Student: The target is an Hpt domain-containing protein from a Bacteroidales bacterium, with this sequence: MNRKFKYVKLSYLKELSEESNDFIAEMINIFIRQVPVYITNMNKYLKDRNYEALNREAHTAKSSAMVFNMEETAEILKEIELTANDNNRNSISALISKAGNELNLACRELTDYLSEITNS

The starting minibinder is: MDLERAQELLDRIADEGSDDEDEWDELEELMEKVLGKPSFLRGFRAARRRYEDGEVGIENVENLADVLLAEQ

Predicted complex (target, then binder):
């Protein structure tokens, strides 16, 4: 209960919320639903050598991470977006795994946060 | 369609920046047409206001809008 966040900051979303937690909760629910999809799709597009789709997926995942102020994770996703090609697929696979692990841990933090704001 | 037009205009504004109020109004009108919840539009408007006030950068607005548009 005392430890809230290691990967996430809500400062940007709180600035936008206009005294309501409804928007923050909606954005958290989008993130939790989309993270598994980002990871699945990036791995699929890498396997298929579809670098245009991989780049678009990594870009959207990076935007999502940045909405939650996950700057280090966003740098990993930026590297995937900007560098993925036929010559570095093993390295890109490792980056997807690393970013995916961080995104999944953020999902757990945010799930706990949602539980806390619904107990009030 | 409206979703593609919103994304294209967002990408242009994010790449070049814009102080053109008509351009921002056009994007906001497209967002109003495509976003499925009033709270999403209010969140986007709040991000635009903070950008206009110099409190966030264009990348912050783009990040939020990318997520909202991808959800549609």
């Amino acid at each position: 209960m005392n430890r809230k966040f290691k990967y996430v900051k809500l400062s940007y979303l709180k600035e936008l919320s206009e005294e309501s937690n409804d928007f923050i909760a909606e954005m958290i629910n989008i993130f939790i639903r989309q993270v598994p999809v980002y990871i699945t799709n990036m791995n699929k597009y890498l396997k298929d050598r579809n670098y245009e789709a991989l780049n678009r997926e990594a870009h959207t995942a990076k935007s999502s991470a940045m909405v939650f102020n996950m700057e280090e994770t966003a740098e990993i996703l930026k590297e995937i977006e900007l560098t993925a090609n036929d010559n570095n697929r093993n390295s890109i696979s490792a980056l997807i795994s690393k970013a995916g692990n961080e995104l999944n841990l953020a999902c757990r933090e945010l799930t706990d946060y949602l539980s806390e704001i619904t107990n009030s | 369609m409206d979703l593609e037009r919103a994304q294209e205009l967002l990408d242009r504004i994010a790449d070049e920046g814009s102080d053109d109020e008509d351009e921002w109004d056009e994007l906001e009108e497209l967002m109003e047409k495509v976003l499925g919840k009033p709270s999403f539009l209010r969140g986007f408007r709040a991000a635009r206001r903070r950008y206009e006030d110099g409190e966030v950068g264009i990348e912050n607005v783009e990040n939020l809008a990318d997520v909202l548009l991808a959800e549609q």

Where do they meet?

Tutor: The binder's third and fourth helices lie against a mostly helical site, where the target's Y12, L16, M27, I30 and M66 offer nonpolar surface beside the polar E26, R33, H59, S63 and S64. All structures and binding changes here are computed, not measured. Each design is compared with the incumbent, the best so far.

Student: Binder F40, in helix 3, rests on target E26 and I30, and binder N63, in helix 4, on target S63 and M66. Are F40Y and N63R together likely to hurt the interaction?

Tutor: No, predicted binding stays about the same, and so does the incumbent. The tyrosine keeps the phenylalanine's partners. The arginine also reaches target Y12 and V67 and hydrogen-bonds to the M66 backbone, but binder A47 and R50 lose their contacts, so gains and losses may cancel.

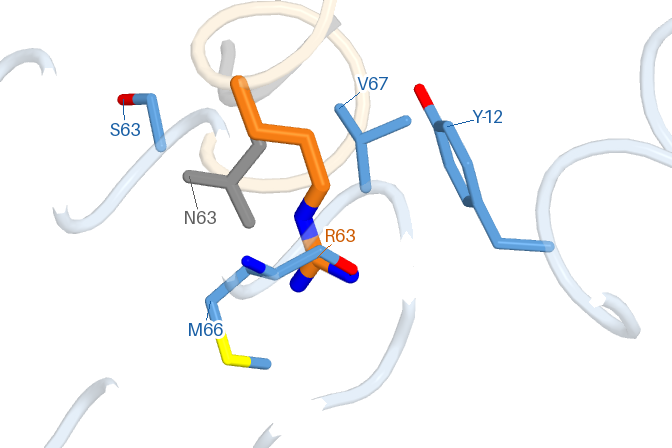
N63R near target Y12, S63, M66 and V67, with the old side chain gray, the new one orange and target residues blue. Each close-up shows one of several predicted models, with close polar atoms joined by dashes; the text follows the consensus of the predictions, so the two can differ.

Student: Binder A46, in helix 3, sits against target L16. Is A46M an upgrade?

Tutor: No, more of a predicted sidegrade, so it is dropped. Methionine keeps L16 and extends to target E18, whose charged side chain probably offers it little.

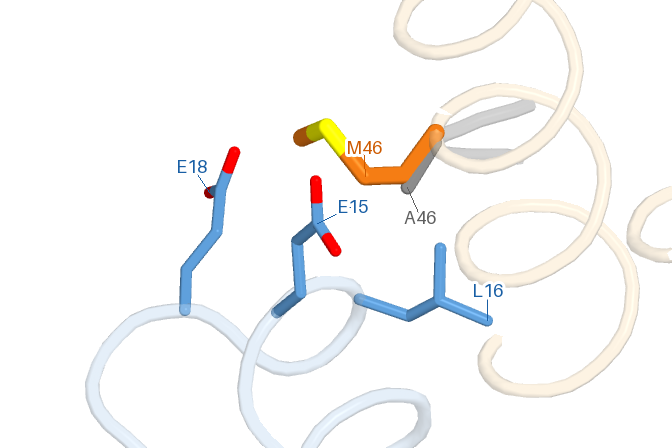
A46M with target E15, L16 and E18.

Student: Binder V56, in a loop, leans on target Y12. Good or bad for binding: V56I?

Tutor: Neither, by prediction, and valine stays. The isoleucine only grazes Y12, suggesting that this contact matters little.

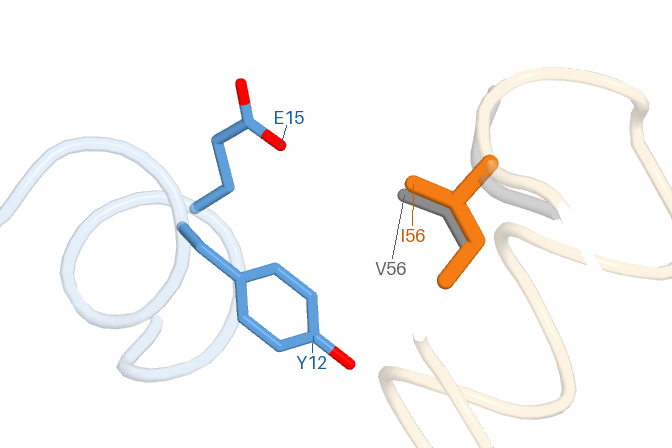
V56I with target Y12 and E15.

Student: Binder L64, in helix 4, lies against target M27. Is L64R likely to hurt?

Tutor: Yes, predicted binding is far worse. Arginine leaves M27 for target L16 and F23, while binder A46 and A47 lose L16. Putting a charge among these oily side chains is probably costly, as nothing there replaces the water it gives up.

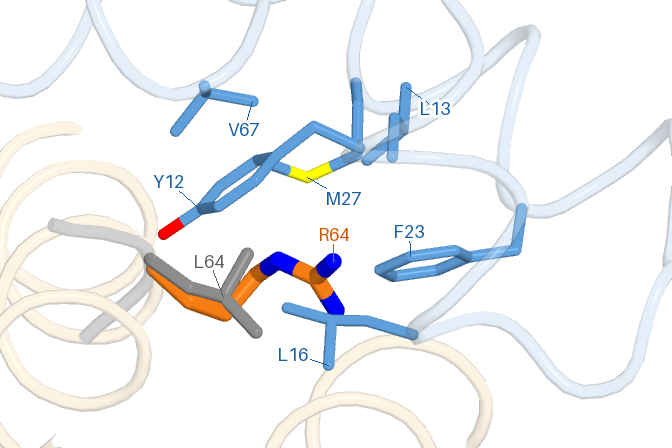
L64R with target Y12, L13, L16, F23, M27 and V67.

Student: Binder D66, also in helix 4, hydrogen-bonds to target H59 and S63. Is D66P an upgrade?

Tutor: No, a large predicted downgrade. Proline makes no lasting contact, and binder N63 slips off target S63. Proline also lacks the backbone NH a helix needs, so both lost hydrogen bonds and a distorted helix could contribute.

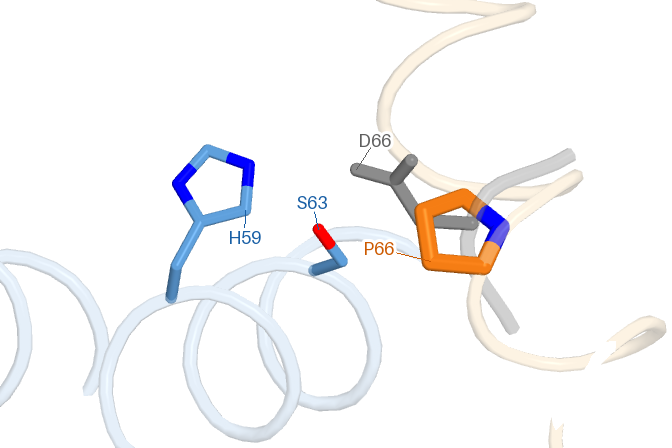
D66P with target H59 and S63.

Student: In helix 4, binder N60 touches target Y12 and makes a backbone hydrogen bond with it. Binder E71 touches target I30 and forms a salt bridge with target R33. Good or bad: N60K with E71A?

Tutor: Good, the prediction says, and this becomes the incumbent. Lysine retains the Y12 contacts and adds hydrogen bonds to target N69 and the M66 backbone. Alanine keeps I30 but gives up the salt bridge. The lysine's reach may help, though neither change can be credited alone.

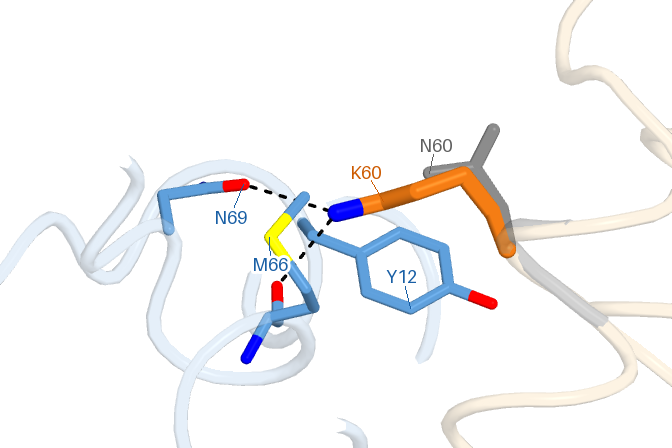
N60K with target Y12, M66 and N69.

Student: Binder A47, in helix 3, touches target L16, and binder N63 still meets target S63 and M66. Are A47R and N63D likely to hurt?

Tutor: Yes, the pair is expected to bind far worse. Arginine still touches L16, aspartate keeps only M66, and binder K60 loses its bond to the M66 backbone. Either new charge might sit poorly against these nonpolar partners.

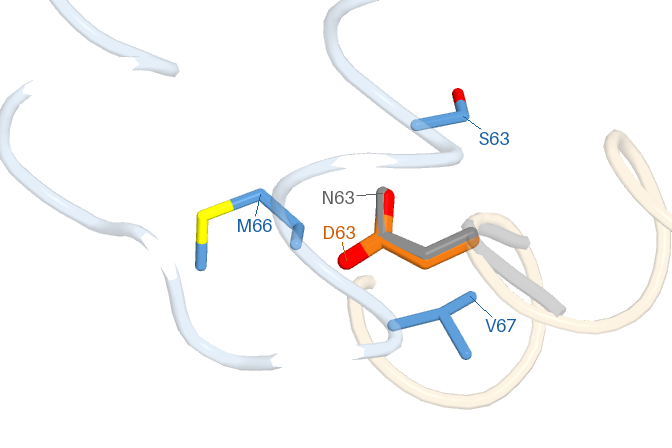
N63D with target S63, M66 and V67.

Student: Binder G43, in helix 3, only brushes target L16 and F23. Is G43M an upgrade?

Tutor: No, a predicted downgrade. Methionine settles against target F23 and M27, but binder A47 loses target L16 and binder V67 loses M27. The added bulk seems to displace existing packing.

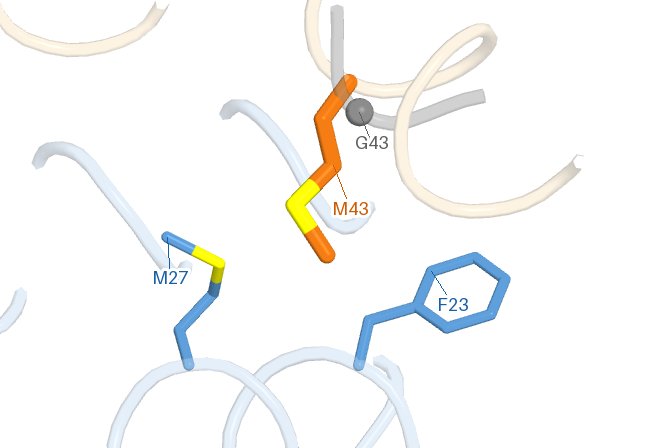
G43M with target F23 and M27.

Student: Binder V67, in helix 4, nestles against target M27, S63 and S64. Good or bad: V67I?

Tutor: Bad for predicted binding, so valine stays. Isoleucine gains target I30 but loses S63. Its extra carbon may fit awkwardly in a small, partly polar space.

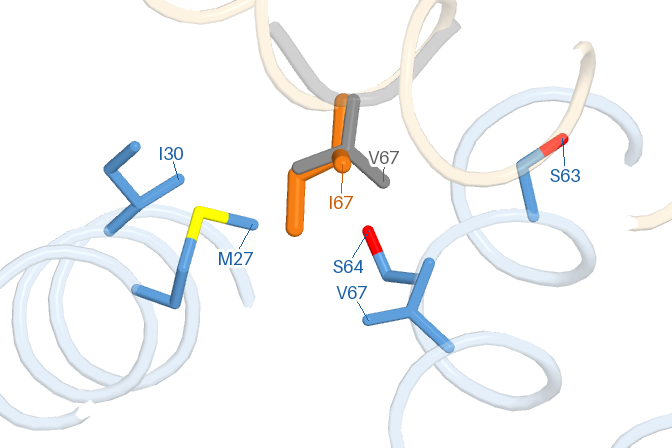
V67I with target M27, I30, S63, S64 and V67.

Student: Take that same valine, between target M27 and the serines. Is V67T likely to hurt?

Tutor: No, it should actually help, and it joins K60 and A71 in the incumbent. Threonine stays against target M27 and S64 and hydrogen-bonds to S64. Binder F40 also gains M27, binder L64 gains target L16, and binder E62 bonds to target H59. Threonine has roughly valine's shape with a hydroxyl replacing a methyl, which plausibly suits this mixed surface.

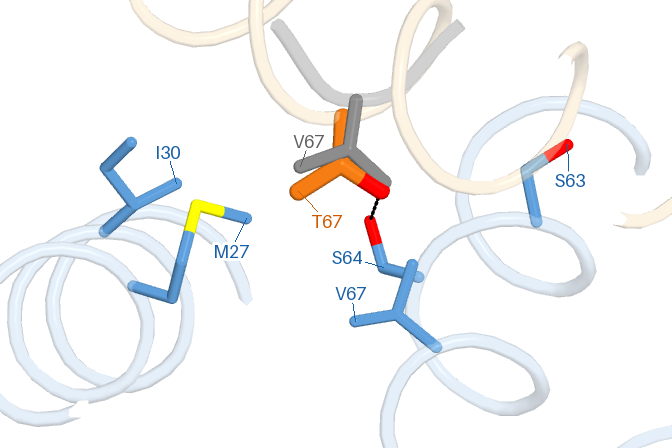
V67T with target M27, I30, S63, S64 and V67.

Student: Binder D15, in helix 1, has no stable contact with the target. Is D15E an upgrade?

Tutor: No, a predicted sidegrade, and it isn't kept. Glutamate carries the same charge and doesn't engage the target either.

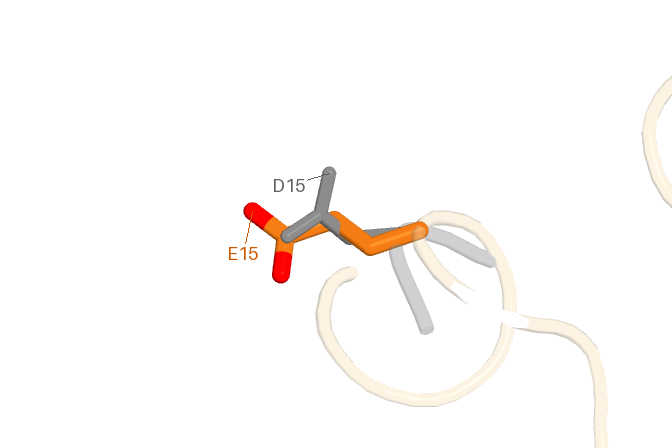
D15E, with no target residue near enough to draw.

Student: Binder K60 contacts target Y12, M66 and N69, and binder L68, in helix 4, rests on target M27. Good or bad: K60L with L68F?

Tutor: Bad, with a large predicted loss. The new leucine loses the lysine's hydrogen bonds and only skims target Y12 and L16. Phenylalanine leaves M27 and just grazes target I30. Binder S39 and F40 also lose target E26, and S39 moves to target D22. The binder appears to shift, and either change could be responsible.

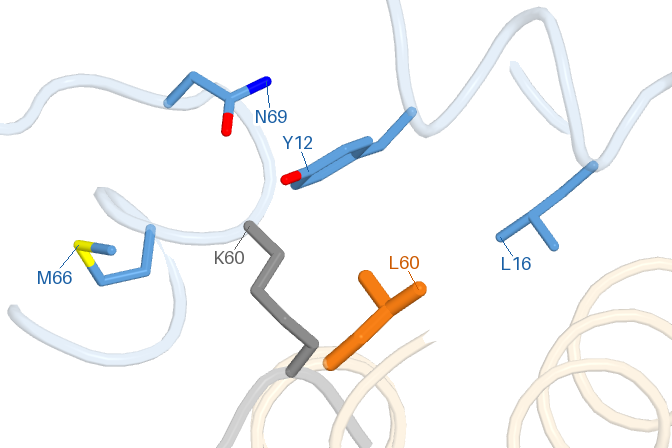
K60L with target Y12, L16, M66 and N69.

Student: Binder K33, in helix 2, makes no lasting target contact. Is K33R likely to hurt?

Tutor: No, the modelled interaction is about the same, and lysine stays. Arginine preserves the charge and likewise finds no partner on the target.

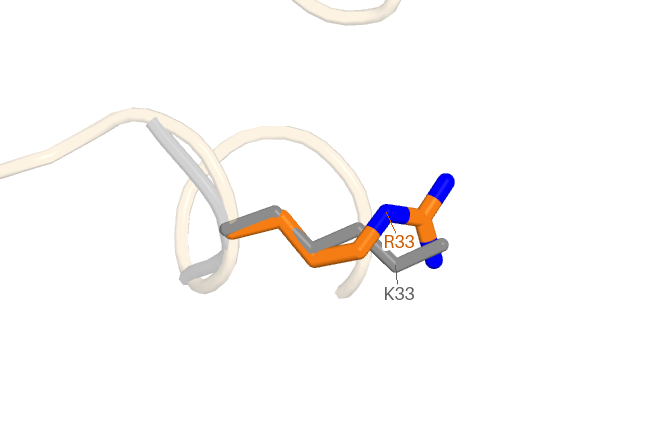
K33R, with no target residue close enough to show.

Student: Binder A71 touches target I30 and has a backbone hydrogen bond with target R33. Is A71L an upgrade?

Tutor: No, a predicted downgrade. Leucine touches target I30 and Q34, but the R33 bond goes, and binder F40 loses target M27. A smaller side chain may let this end of the helix sit closer.

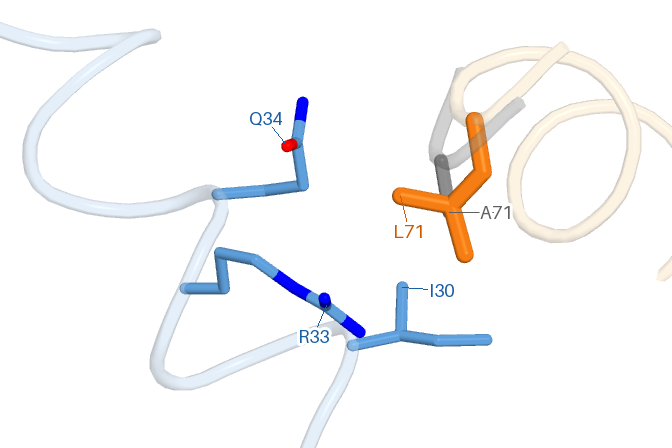
A71L with target I30, R33 and Q34.

Student: Binder F40 now covers target F23, E26, M27 and I30, while binder N63 touches target S63 and M66. Good or bad: F40L with N63F?

Tutor: Neither, in the predictions, so the incumbent holds. Leucine keeps those partners except M27, and phenylalanine keeps the asparagine's. Binder S39 loses its hydrogen bond to target E26, and binder K60 its bonds to target M66 and N69. New packing elsewhere, such as binder L64 on target F23, may compensate.

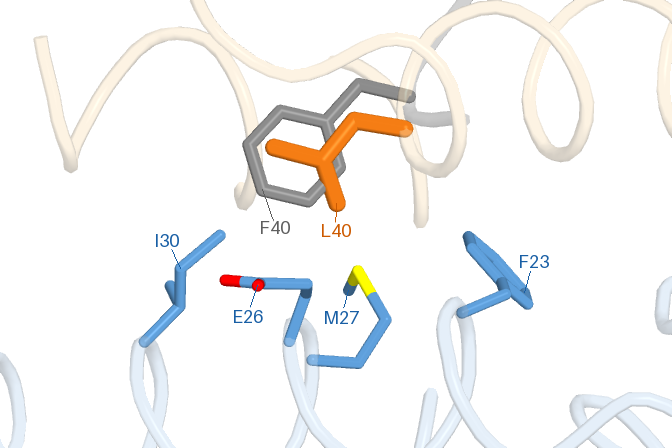
F40L with target F23, E26, M27 and I30.

Student: Binder V56 now only grazes target Y12, and binder N63 has those same partners. Are V56I and N63F together likely to hurt?

Tutor: No, predicted binding hardly moves, and neither is kept. Isoleucine also just brushes Y12, and phenylalanine lies on target S63 and M66. The same binder S39 and K60 hydrogen bonds disappear, again at no net cost, so they look replaceable.

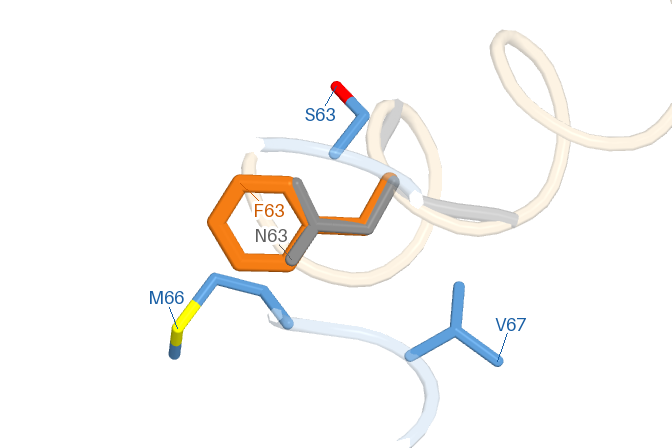
N63F with target S63, M66 and V67.

Student: Binder S39, in helix 3, hydrogen-bonds to target E26, and binder L68 lies on target M27. Is S39M with L68T an upgrade?

Tutor: No, a predicted downgrade. Methionine trades the hydrogen bond for contact with target D22 and E26, and threonine still touches M27. An oily side chain beside acids could cost something, as could a smaller, more polar one on M27. The contacts don't settle which.

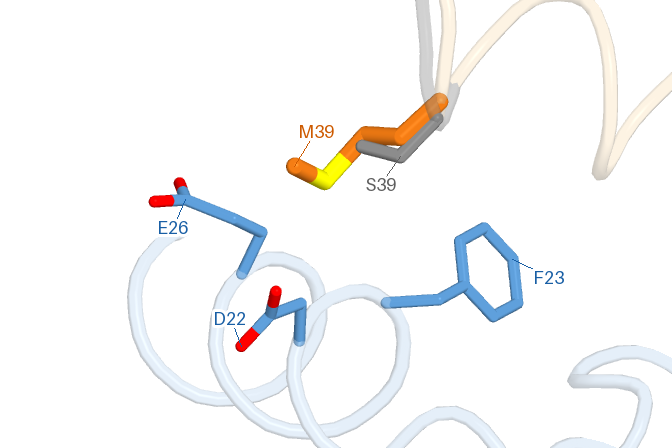
S39M with target D22, F23 and E26.

Student: Which design comes out best overall?

Tutor: The one carrying N60K, V67T and E71A. It is predicted to bind better than the start, with a confidently modelled interface: MDLERAQELLDRIADEGSDDEDEWDELEELMEKVLGKPSFLRGFRAARRRYEDGEVGIEKVENLADTLLAAQ

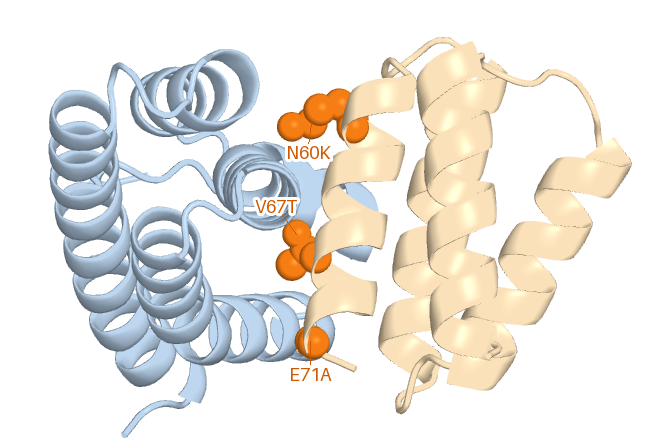
The final complex, with the target pale blue, the binder pale orange and side chains that differ from the start as orange spheres.

Student: So what does this target want from a binder?

Tutor: The predictions favor nonpolar packing over target L16, F23, M27 and I30, supplied by binder F40, A46, A47, L64 and L68. Beside that, they favor binder D66 bonding to target H59 and S63, and a compact threonine at binder 67 that touches target M27 and bonds to S64. Lysine at binder 60, by target Y12 and N69, and alanine at binder 71, by target I30, are favored as a pair.

In the combinations tried, binder 40 tolerates tyrosine or leucine, and binder 63 arginine or phenylalanine. The predictions argue against arginine at binder 64, proline at 66, and extra bulk at 43, 67 or 71. They also disfavor A47R with N63D, K60L with L68F, and S39M with L68T, without showing which change in each pair is responsible.